User: The target is the N-acetyltransferase domain-containing protein from Thermoprotei.
Target sequence: MESLEEDSSSLLKVRVRIATPTDKLAVVRILRKSFTGSYRYWSIRDMDETLVLVAELGNRVVGVAEVYTSFVEGYGKVGVVYFLAVDREYRGMGIGRTLVLEAEKLFKRERCLYSAASTVASNTASQRLFRSLGYSLFTRENRVYWDLVDALSAYEDDVVMAKKL
Starting binder, a 69-residue minibinder: EVYDQLEALKRLWERAEEKGDKNLAEDFRDLYETRRDMVLNAENPDGYDEFLLMREFAQEVIDLYGKNQ

In silico complex, binder last:
Amino acid sequence: MESLEEDSSSLLKVRVRIATPTDKLAVVRILRKSFTGSYRYWSIRDMDETLVLVAELGNRVVGVAEVYTSFVEGYGKVGVVYFLAVDREYRGMGIGRTLVLEAEKLFKRERCLYSAASTVASNTASQRLFRSLGYSLFTRENRVYWDLVDALSAYEDDVVMAKKL
Amino acid sequence: EVYDQLEALKRLWERAEEKGDKNLAEDFRDLYETRRDMVLNAENPDGYDEFLLMREFAQEVIDLYGKNQ
Repeated sequence: MESLEEDSSSLLKVRVRIATPTDKLAVVRILRKSFTGSYRYWSIRDMDETLVLVAELGNRVVGVAEVYTSFVEGYGKVGVVYFLAVDREYRGMGIGRTLVLEAEKLFKRERCLYSAASTVASNTASQRLFRSLGYSLFTRENRVYWDLVDALSAYEDDVVMAKKL
Repeated sequence: EVYDQLEALKRLWERAEEKGDKNLAEDFRDLYETRRDMVLNAENPDGYDEFLLMREFAQEVIDLYGKNQ
């Protein structure tokens, strides 16, 4: 089952799909408002180097996930949720959760054994989201952080979040 | 040029408003204001990298949507 749905009479549903070129305008708006500093720069620059998923509500793009896969010795193929952002006017509606669940479906179809992401220690919302989806959290004193940090491009981040699929 | 880019973004914003496409108009306005503010407040190193990135992106938007005029 893909995204969360209201009752059968719902007027609007969150849908997740692969981005097209015309989505870039909305995607960049969301990324710029969600990130600062190097995260903002790389999230925009690497849109063309990753697979971009968008969440739509009606005909409005309200969320973004940039994903890729990487092979990691000892872990096999790992699906990476590289950046995740939800339009702040649409937070609290489960959009971030829906994007991660759809990314996991894609990772399973791609034969990934793990799904992983990373964030900073102060981003407690991201940590709570991923923990609620069954991810385990690892900091730099844990070997799993170091096993995955390079594949996740996560050296600036304090927390690696990983889940066996 | 930067000013030509700003004028083109403003025209795209205005056309989206005239067509009643509120979502697109909001997106063009946001990009216009972002580029305008970057030009007014341009700073050295970190701001410079993002300045160039957003200049290239804004041109991509202008090229993409200019065909629909």

Expert: Every structure and every binding outcome discussed here is computed; none has been measured.

User: The first step makes two changes to the binder, Thr34 to Val and Asp46 to Glu. Is binding lost?

Expert: No, the prediction is a gain, and both changes enter the template. Residue 34 is on the binder's helix 2, where Thr34 rests against the target's Arg32, and Val34 keeps that contact. Residue 46 is in a loop with no steady target contact before or after. Elsewhere, the binder's Asp30 stops packing against the target's Arg29. Valine may suit the carbon-rich part of an arginine side chain, but the contacts do little to explain the gain.

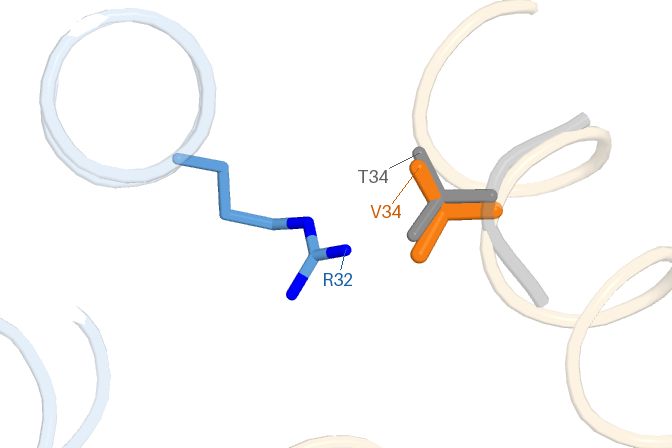
Thr34 (gray) to Val (orange) on the binder, beside the target's Arg32 (blue). Only one of the repeated predictions is pictured each time, with dashes for its possible hydrogen bonds; the discussion ignores those that don't recur across predictions.

User: Next, Glu60 to Asp comes together with Tyr65 to Phe. Which better describes this variant: a stronger binder than the template, or a weaker one?

Expert: Neither; it is predicted to bind about equally well, so the template stays as it is. Both residues are on helix 3. Glu60 forms a salt bridge with the target's Lys24, and the shorter Asp60 has no steady contact. Tyr65 only grazes the target's Thr22, whereas Phe65 packs on Thr22 and Leu25. The binder's Asn23 also gains packing on the target's Arg60, while Phe57 lets go of Leu25. A lost charge pair and a better-buried ring may roughly cancel.

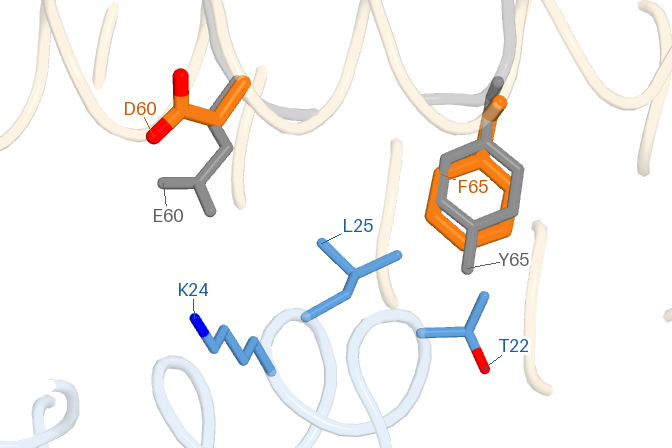
Tyr65 to Phe and Glu60 to Asp, with the target's Thr22, Lys24 and Leu25.

User: Comment on whether Phe28 to Tyr plus Glu50 to Arg favours or disfavours binding to the target.

Expert: It disfavours binding, with a large predicted drop, and neither change is kept. In the template, Phe28 on helix 2 packs on the target's Leu25, and Glu50 on helix 3 forms salt bridges with the target's Arg32 and Arg40. The variant's modelled placement is too uncertain for its new contacts to be read. A likely problem is charge: Arg50 would put a positive group where the target already has two. The share due to Tyr28 can't be separated here.

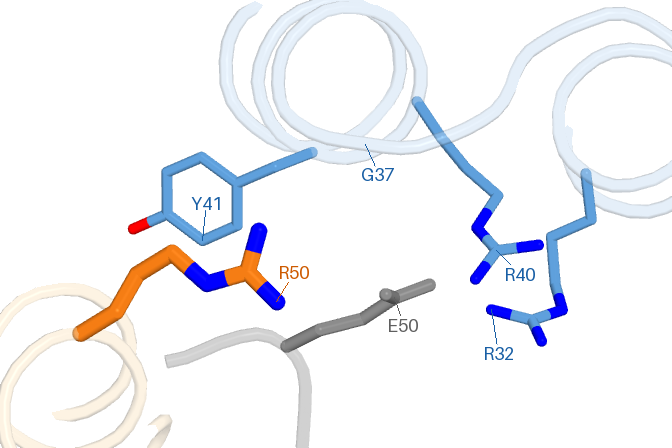
Glu50 to Arg, laid onto the earlier design's pose, near the target's Arg32, Gly37, Arg40 and Tyr41.

User: What's the binding outcome of Arg35 to Phe, Leu64 to Ile and Tyr65 to Phe, made together?

Expert: A predicted improvement, and all three join the template. Residue 35, on helix 2, has no steady target contact in either form. Near the end of helix 3, Leu64 packs on the target's Thr22, and Ile64 reaches Pro21 as well. Phe65 again packs on Thr22 and Leu25, where Tyr65 only brushed Thr22. Glu60 adds packing on Lys24, and Phe57 gives up Leu25. The fuller nonpolar contact at 64 and 65 fits the gain, though the three changes are not separated.

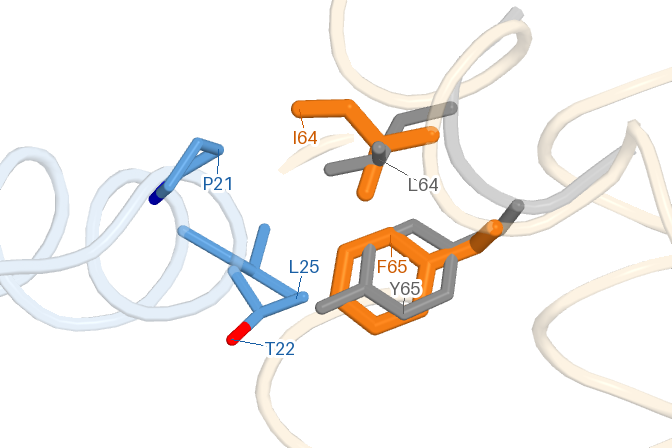
Leu64 to Ile and Tyr65 to Phe, with the target's Pro21, Thr22 and Leu25.

User: Now imagine a version that differs from the template only by Leu24 to Ile and Leu53 to Asp. How would its affinity for the target compare?

Expert: Much lower, by prediction, and the template is unchanged. Leu24, on helix 2, has only slight contact with the target's Leu25. Leu53, on helix 3, is more involved, packing on the target's Tyr41, Ile44 and Arg45. No trustworthy placement comes out for the variant, so its contacts are unknown. The likelier culprit is Asp53, which brings a charge to a spot where a nonpolar side chain had been resting on Ile44 and Tyr41.

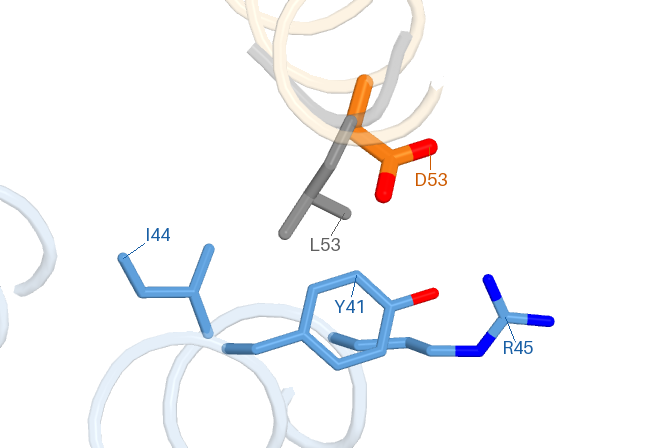
Leu53 to Asp, with the target's Tyr41, Ile44 and Arg45.

User: Phe28 to Tyr returns, this time with Asp49 to Glu. Is binding lost?

Expert: Yes, binding is predicted to decline, plainly but not drastically, so neither change is carried forward. Tyr28 still packs on the target's Leu25, and Glu49, near the start of helix 3, still packs on Tyr41 as Asp49 did. The losses show up at the other end of that helix, where Ile64 loses Thr22 and Phe65 loses Leu25. Tyrosine's added hydroxyl may sit poorly against leucine, but the contacts at the changed positions don't settle the matter.

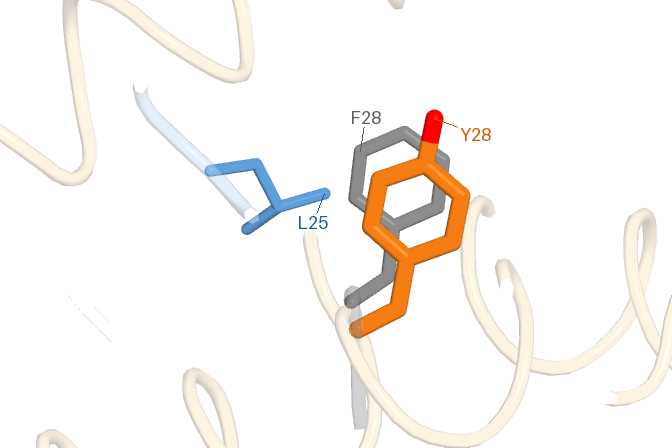
Phe28 to Tyr, with the target's Leu25.

User: Take Glu50 to Leu with Phe57 to Trp. Which is it, a stronger binder than the template or a weaker one?

Expert: A weaker one, by a wide predicted margin; the template stands. Leu50 loses both salt bridges, to the target's Arg32 and Arg40, and only skims Arg40 and Tyr41. On the same helix, Trp57 actually touches more than Phe57 did: Leu25 and Met47 in addition to Lys24 and Val28. The binder's Asp30 also picks up a salt bridge with Arg32. So extra contact does not rescue this variant, and an uncharged residue facing two arginines is a plausible reason.

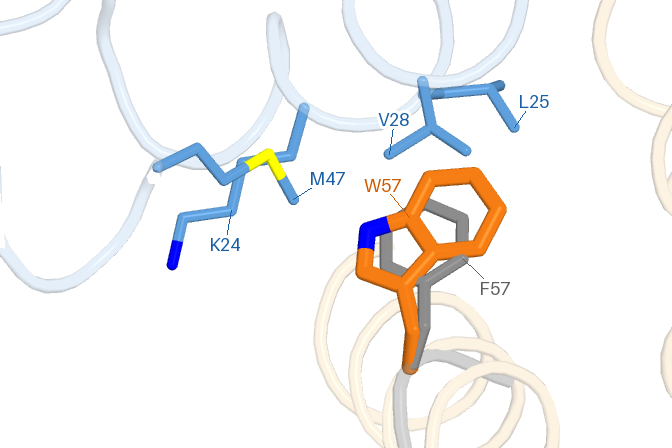
Phe57 to Trp, with the target's Lys24, Leu25, Val28 and Met47.

User: Comment on whether Asn23 to Tyr plus Phe57 to Val favours or disfavours binding.

Expert: It favours binding, according to the prediction, and both changes are adopted. Asn23, on helix 2, hydrogen-bonds to the target's Arg60 and packs on it; Tyr23 keeps only the packing. Val57 is smaller than Phe57 and holds Val28 while releasing Lys24. Nearby, Glu56 gains a salt bridge with the target's Arg45, though Glu60 now lies close to the like-charged Asp48. An aromatic ring often packs well on arginine, and the new charge pair may also help; the pair of changes leaves their shares open.

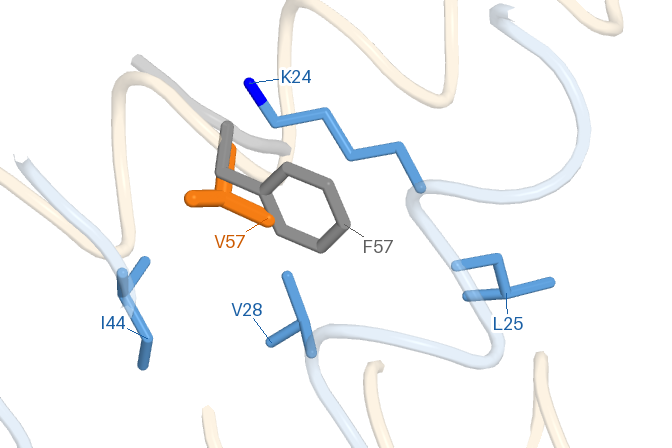
Phe57 to Val, with the target's Lys24, Leu25, Val28 and Ile44.

User: What's the binding outcome of Asp27 to Ser, Glu50 to Asp and Met54 to Trp?

Expert: A plain predicted reduction, and the template is kept. On helix 2, Ser27 still packs on the target's Leu25 but loses the salt bridge with Arg29. The binder's Glu26 and Asp30 both turn to Arg29 instead, and Glu26 gives up Arg60 in doing so. On helix 3, Asp50 loses Arg32 and Arg40, merely grazing Tyr41, while Trp54 keeps Val28 and Arg32 and adds Ile44. Asp50 has the same charge as glutamate on a shorter side chain, which may explain the lost pairing.

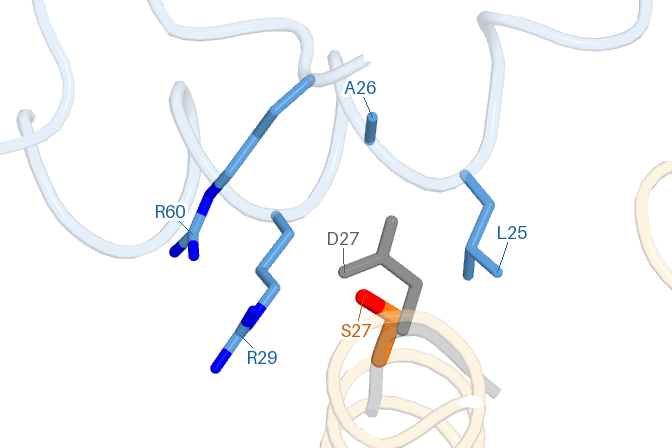
Asp27 to Ser, with the target's Leu25, Ala26, Arg29 and Arg60.

User: Suppose the only differences from the template are Asp30 to Glu, Val34 to Ile and Ile64 to Lys. How would the affinity compare?

Expert: Far lower than the template's, as predicted, so none of the three is retained. Two of them look quiet: Glu30 keeps the salt bridge with the target's Lys33, and Ile34 still packs on Arg32. Lys64 holds Pro21 but loses Thr22, and the Glu56 salt bridge with Arg45 disappears too. A charged lysine in place of a nonpolar side chain is the most evident mismatch, although the trial doesn't isolate it.

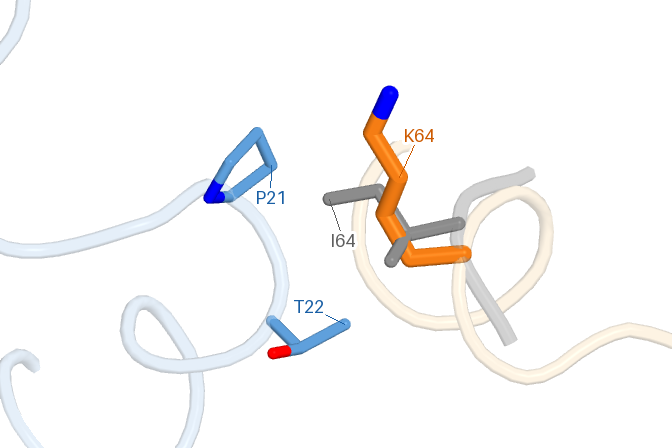
Ile64 to Lys, with the target's Pro21 and Thr22.

User: Is binding lost with Glu26 to Trp, Val57 to Ile and Ile64 to Arg?

Expert: Yes, a large loss is predicted, and the template remains. Glu26, on helix 2, has a salt bridge with the target's Arg60; Trp26 makes no steady contact at all. Ile57 reaches further than Val57, touching Lys24 and Ile44 as well as Val28. Arg64 keeps Pro21 but not Thr22, and Phe65 beside it also loses Thr22. The missing acid at 26 and the new positive charge at 64 both fit the drop, and either could dominate.

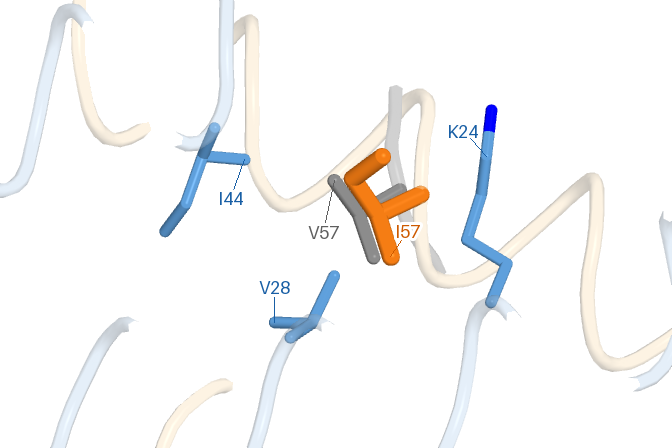
Val57 to Ile, with the target's Lys24, Val28 and Ile44.

User: Then Glu50 to Gln with Met54 to Lys. Stronger than the template, or weaker?

Expert: Weaker, and by a lot, in the prediction; neither change is taken up. In the template, Glu50 bridges the target's Arg32 and Arg40, and Met54, one turn along helix 3, packs on Val28 and Arg32. The model gives no dependable position for the variant, so what replaces those contacts can't be said. Charge offers a reasonable inference: Gln50 removes a negative group near the arginines, and Lys54 adds a positive one.

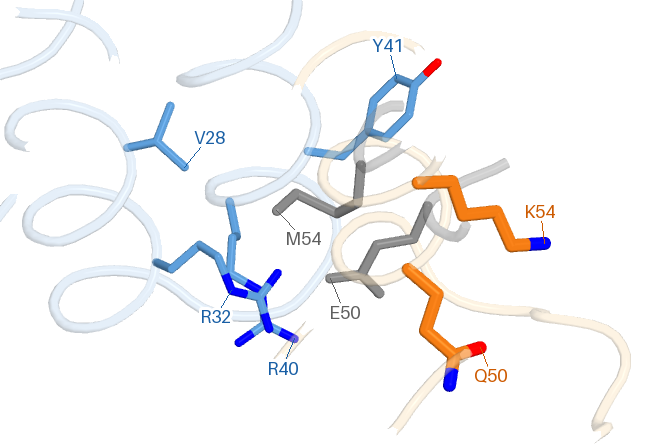
Glu50 to Gln and Met54 to Lys, laid onto the earlier design's pose, near the target's Val28, Arg32, Arg40 and Tyr41.

User: Comment on whether Asp49 to Pro plus Glu60 to Asp favours or disfavours binding.

Expert: It does neither; predicted binding is about the same, and the template is left alone. Pro49 packs on the target's Tyr41 just as Asp49 does. Asp60 keeps the packing and the salt bridge with Lys24, and it still lies near the like-charged Asp48. With the acid at 60 preserved and the contact at 49 intact, little change is what one might expect.

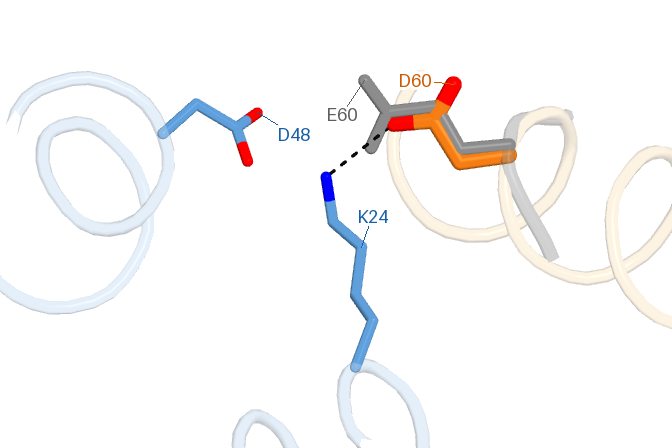
Glu60 to Asp, with the target's Lys24 and Asp48.

User: What's the binding outcome of Leu31 to Ile, Asp49 to Asn and Phe65 to Asp?

Expert: A severe predicted reduction, so the template carries on unchanged. Ile31, on helix 2, still packs on the target's Leu25, and Asn49 still packs on Tyr41. The visible difference is at 65: Phe65 packs on Thr22 and Leu25, while Asp65 has no steady contact. Swapping a nonpolar ring for a small charged group beside leucine probably costs a good deal, though the other two changes came along with it.

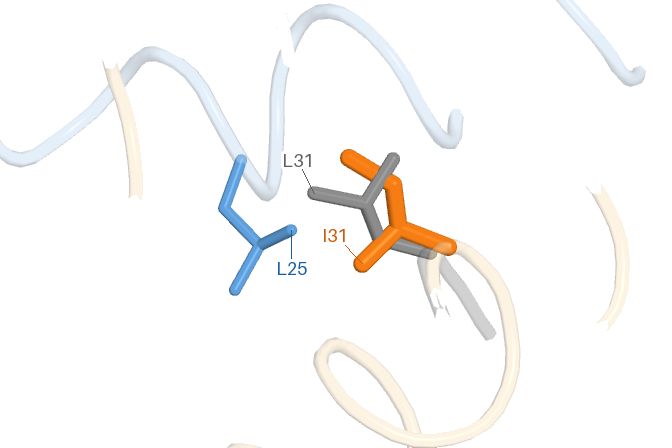
Leu31 to Ile, with the target's Leu25.

User: Imagine the template altered only by Tyr23 to Glu and Leu53 to Glu. How would its affinity compare?

Expert: Much lower affinity is predicted, and both changes are dropped. Tyr23 packs on the target's Arg60, and Leu53 packs on Tyr41, Ile44 and Arg45. The variant's pose is too unsure to show what Glu23 or Glu53 would touch. Both acids would have an arginine in the neighbourhood, so charge alone doesn't predict failure. At 53, losing nonpolar contact with Ile44 is a plausible cost.

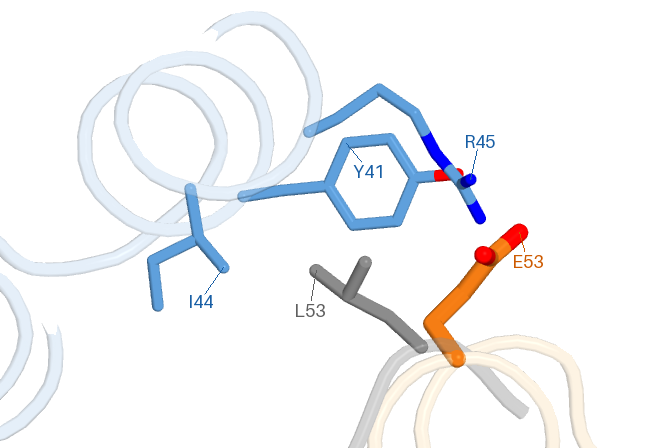
Leu53 to Glu, laid onto the earlier design's pose, near the target's Tyr41, Ile44 and Arg45.

User: Is binding lost with Glu50 to Gln and Leu53 to Phe?

Expert: Yes, it is expected to fall sharply, and the template holds. Phe53 packs on the same three target residues as Leu53: Tyr41, Ile44 and Arg45. Gln50, however, loses the salt bridges with Arg32 and Arg40 and only lightly touches Gly37 and Tyr41, and Met54 no longer packs on Arg32. Glutamine is close to glutamate in size but carries no charge, so the missing charge is a fair suspect. The larger ring at 53 may contribute too.

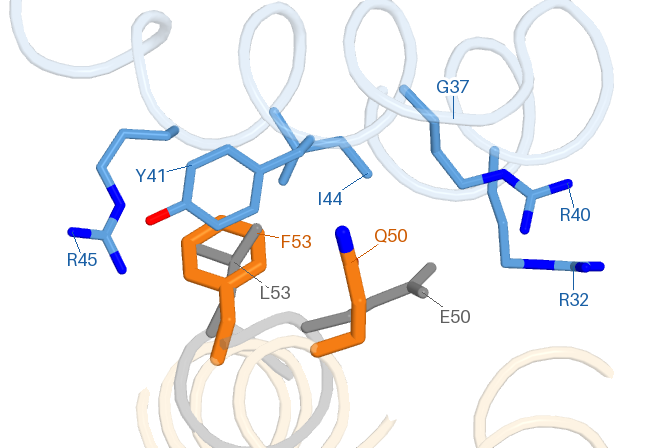
Leu53 to Phe and Glu50 to Gln, with the target's Arg32, Gly37, Arg40, Tyr41, Ile44 and Arg45.

User: Now three at once: Leu31 to Phe, Leu53 to Ser and Glu56 to Arg. A stronger binder than the template, or a weaker one?

Expert: A weaker one, plainly, on the predictions, and the template does not move. Phe31 keeps the target's Leu25 and adds Val28. Arg56 trades the salt bridge with Arg45 for one with Asp48. Ser53 only skims Tyr41 and Arg45 and no longer reaches Ile44. Around them, Asp27 gains Ala26, and Val57 shifts from Val28 to Lys24. Serine is small and polar, so the thinner contact at 53 probably hurts, even with gains elsewhere.

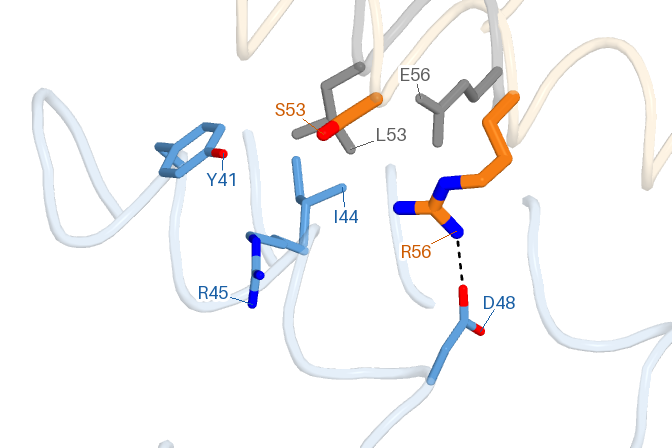
Leu53 to Ser and Glu56 to Arg, with the target's Tyr41, Ile44, Arg45 and Asp48.

User: Comment on whether Tyr23 to Phe, Glu60 to Pro and Ile64 to Val favours or disfavours binding.

Expert: It disfavours binding, with a large predicted loss, and none of the three is kept. Phe23 still packs on the target's Arg60, and Val64 still packs on Pro21 and Thr22. Pro60 loses the salt bridge with Lys24 and barely meets it, while Val61 gains packing there. Glu56 also loses its salt bridge with Arg45. Proline tends to disrupt helices, and position 60 is within helix 3, so it is the likeliest source of trouble, though not an isolated one.

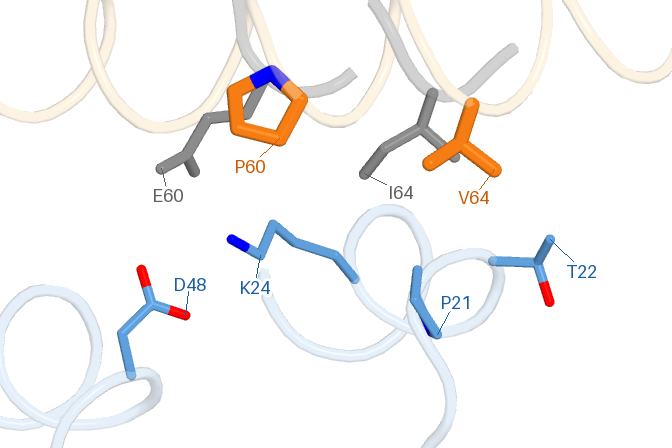
Ile64 to Val and Glu60 to Pro, with the target's Pro21, Thr22, Lys24 and Asp48.

User: Which design is the overall best, and how does it compare with the start?

Expert: It is the template formed when Asn23 to Tyr and Phe57 to Val were adopted. It also carries Thr34 to Val, Arg35 to Phe, Asp46 to Glu, Leu64 to Ile and Tyr65 to Phe. It is predicted to bind far better than the starting binder, with a confidently modelled interface.
Final binder: EVYDQLEALKRLWERAEEKGDKYLAEDFRDLYEVFRDMVLNAENPEGYDEFLLMREVAQEVIDIFGKNQ

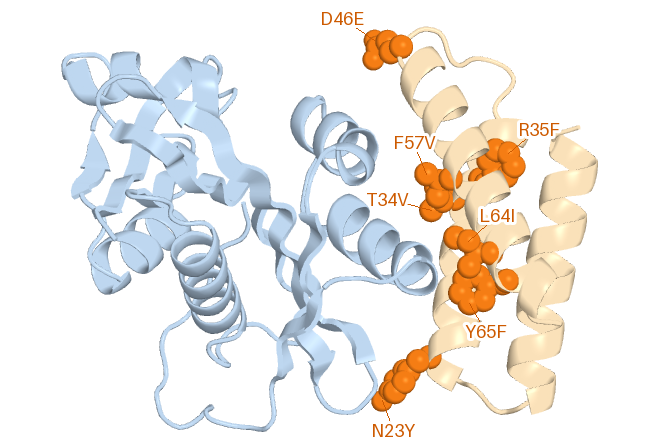
The whole final complex, with the target in pale blue, the binder in pale orange and the side chains that differ from the start as orange spheres.

User: So what does this target want from a binder?

Expert: The predictions favor two binder helices that combine acids for the target's many basic residues with nonpolar side chains for the patches between them.

The clearest acid position is 50. Glu50 pairs with the target's Arg32 and Arg40, and Arg, Leu, Asp and Gln there all appear in variants predicted to be weaker, always with other changes. Keeping Glu26 for Arg60, Asp27 for Arg29 and an acid at 30 for Lys33 is also sensible, on thinner evidence. At 60, Asp does about as well as Glu near Lys24, whereas Pro appears in a sharp predicted loss. Glu56 can pair with Arg45.

The nonpolar side is anchored by Leu53 against Tyr41, Ile44 and Arg45. Asp, Glu, Ser and Phe there all coincide with predicted losses, so both polarity and added bulk look risky. Position 64 favors Ile facing Pro21 and Thr22; Lys and Arg accompany large predicted losses, and Val is unresolved because it came with Pro60. Phe suits 65, next to Thr22 and Leu25, and Asp does not appear to. Phe28 and Met54 are best left nonpolar, and Val57 is preferred so far, since the larger Trp and Ile gained contacts without better predicted binding.

Tyr23 sits well on Arg60, but its own contribution is not isolated. Position 49 looks tolerant, as Pro there cost nothing noticeable in the predictions. Above all, the predictions favor keeping positive charge away from this basic surface and charges out of the nonpolar patches, and they show that a longer list of contacts does not guarantee a better predicted affinity.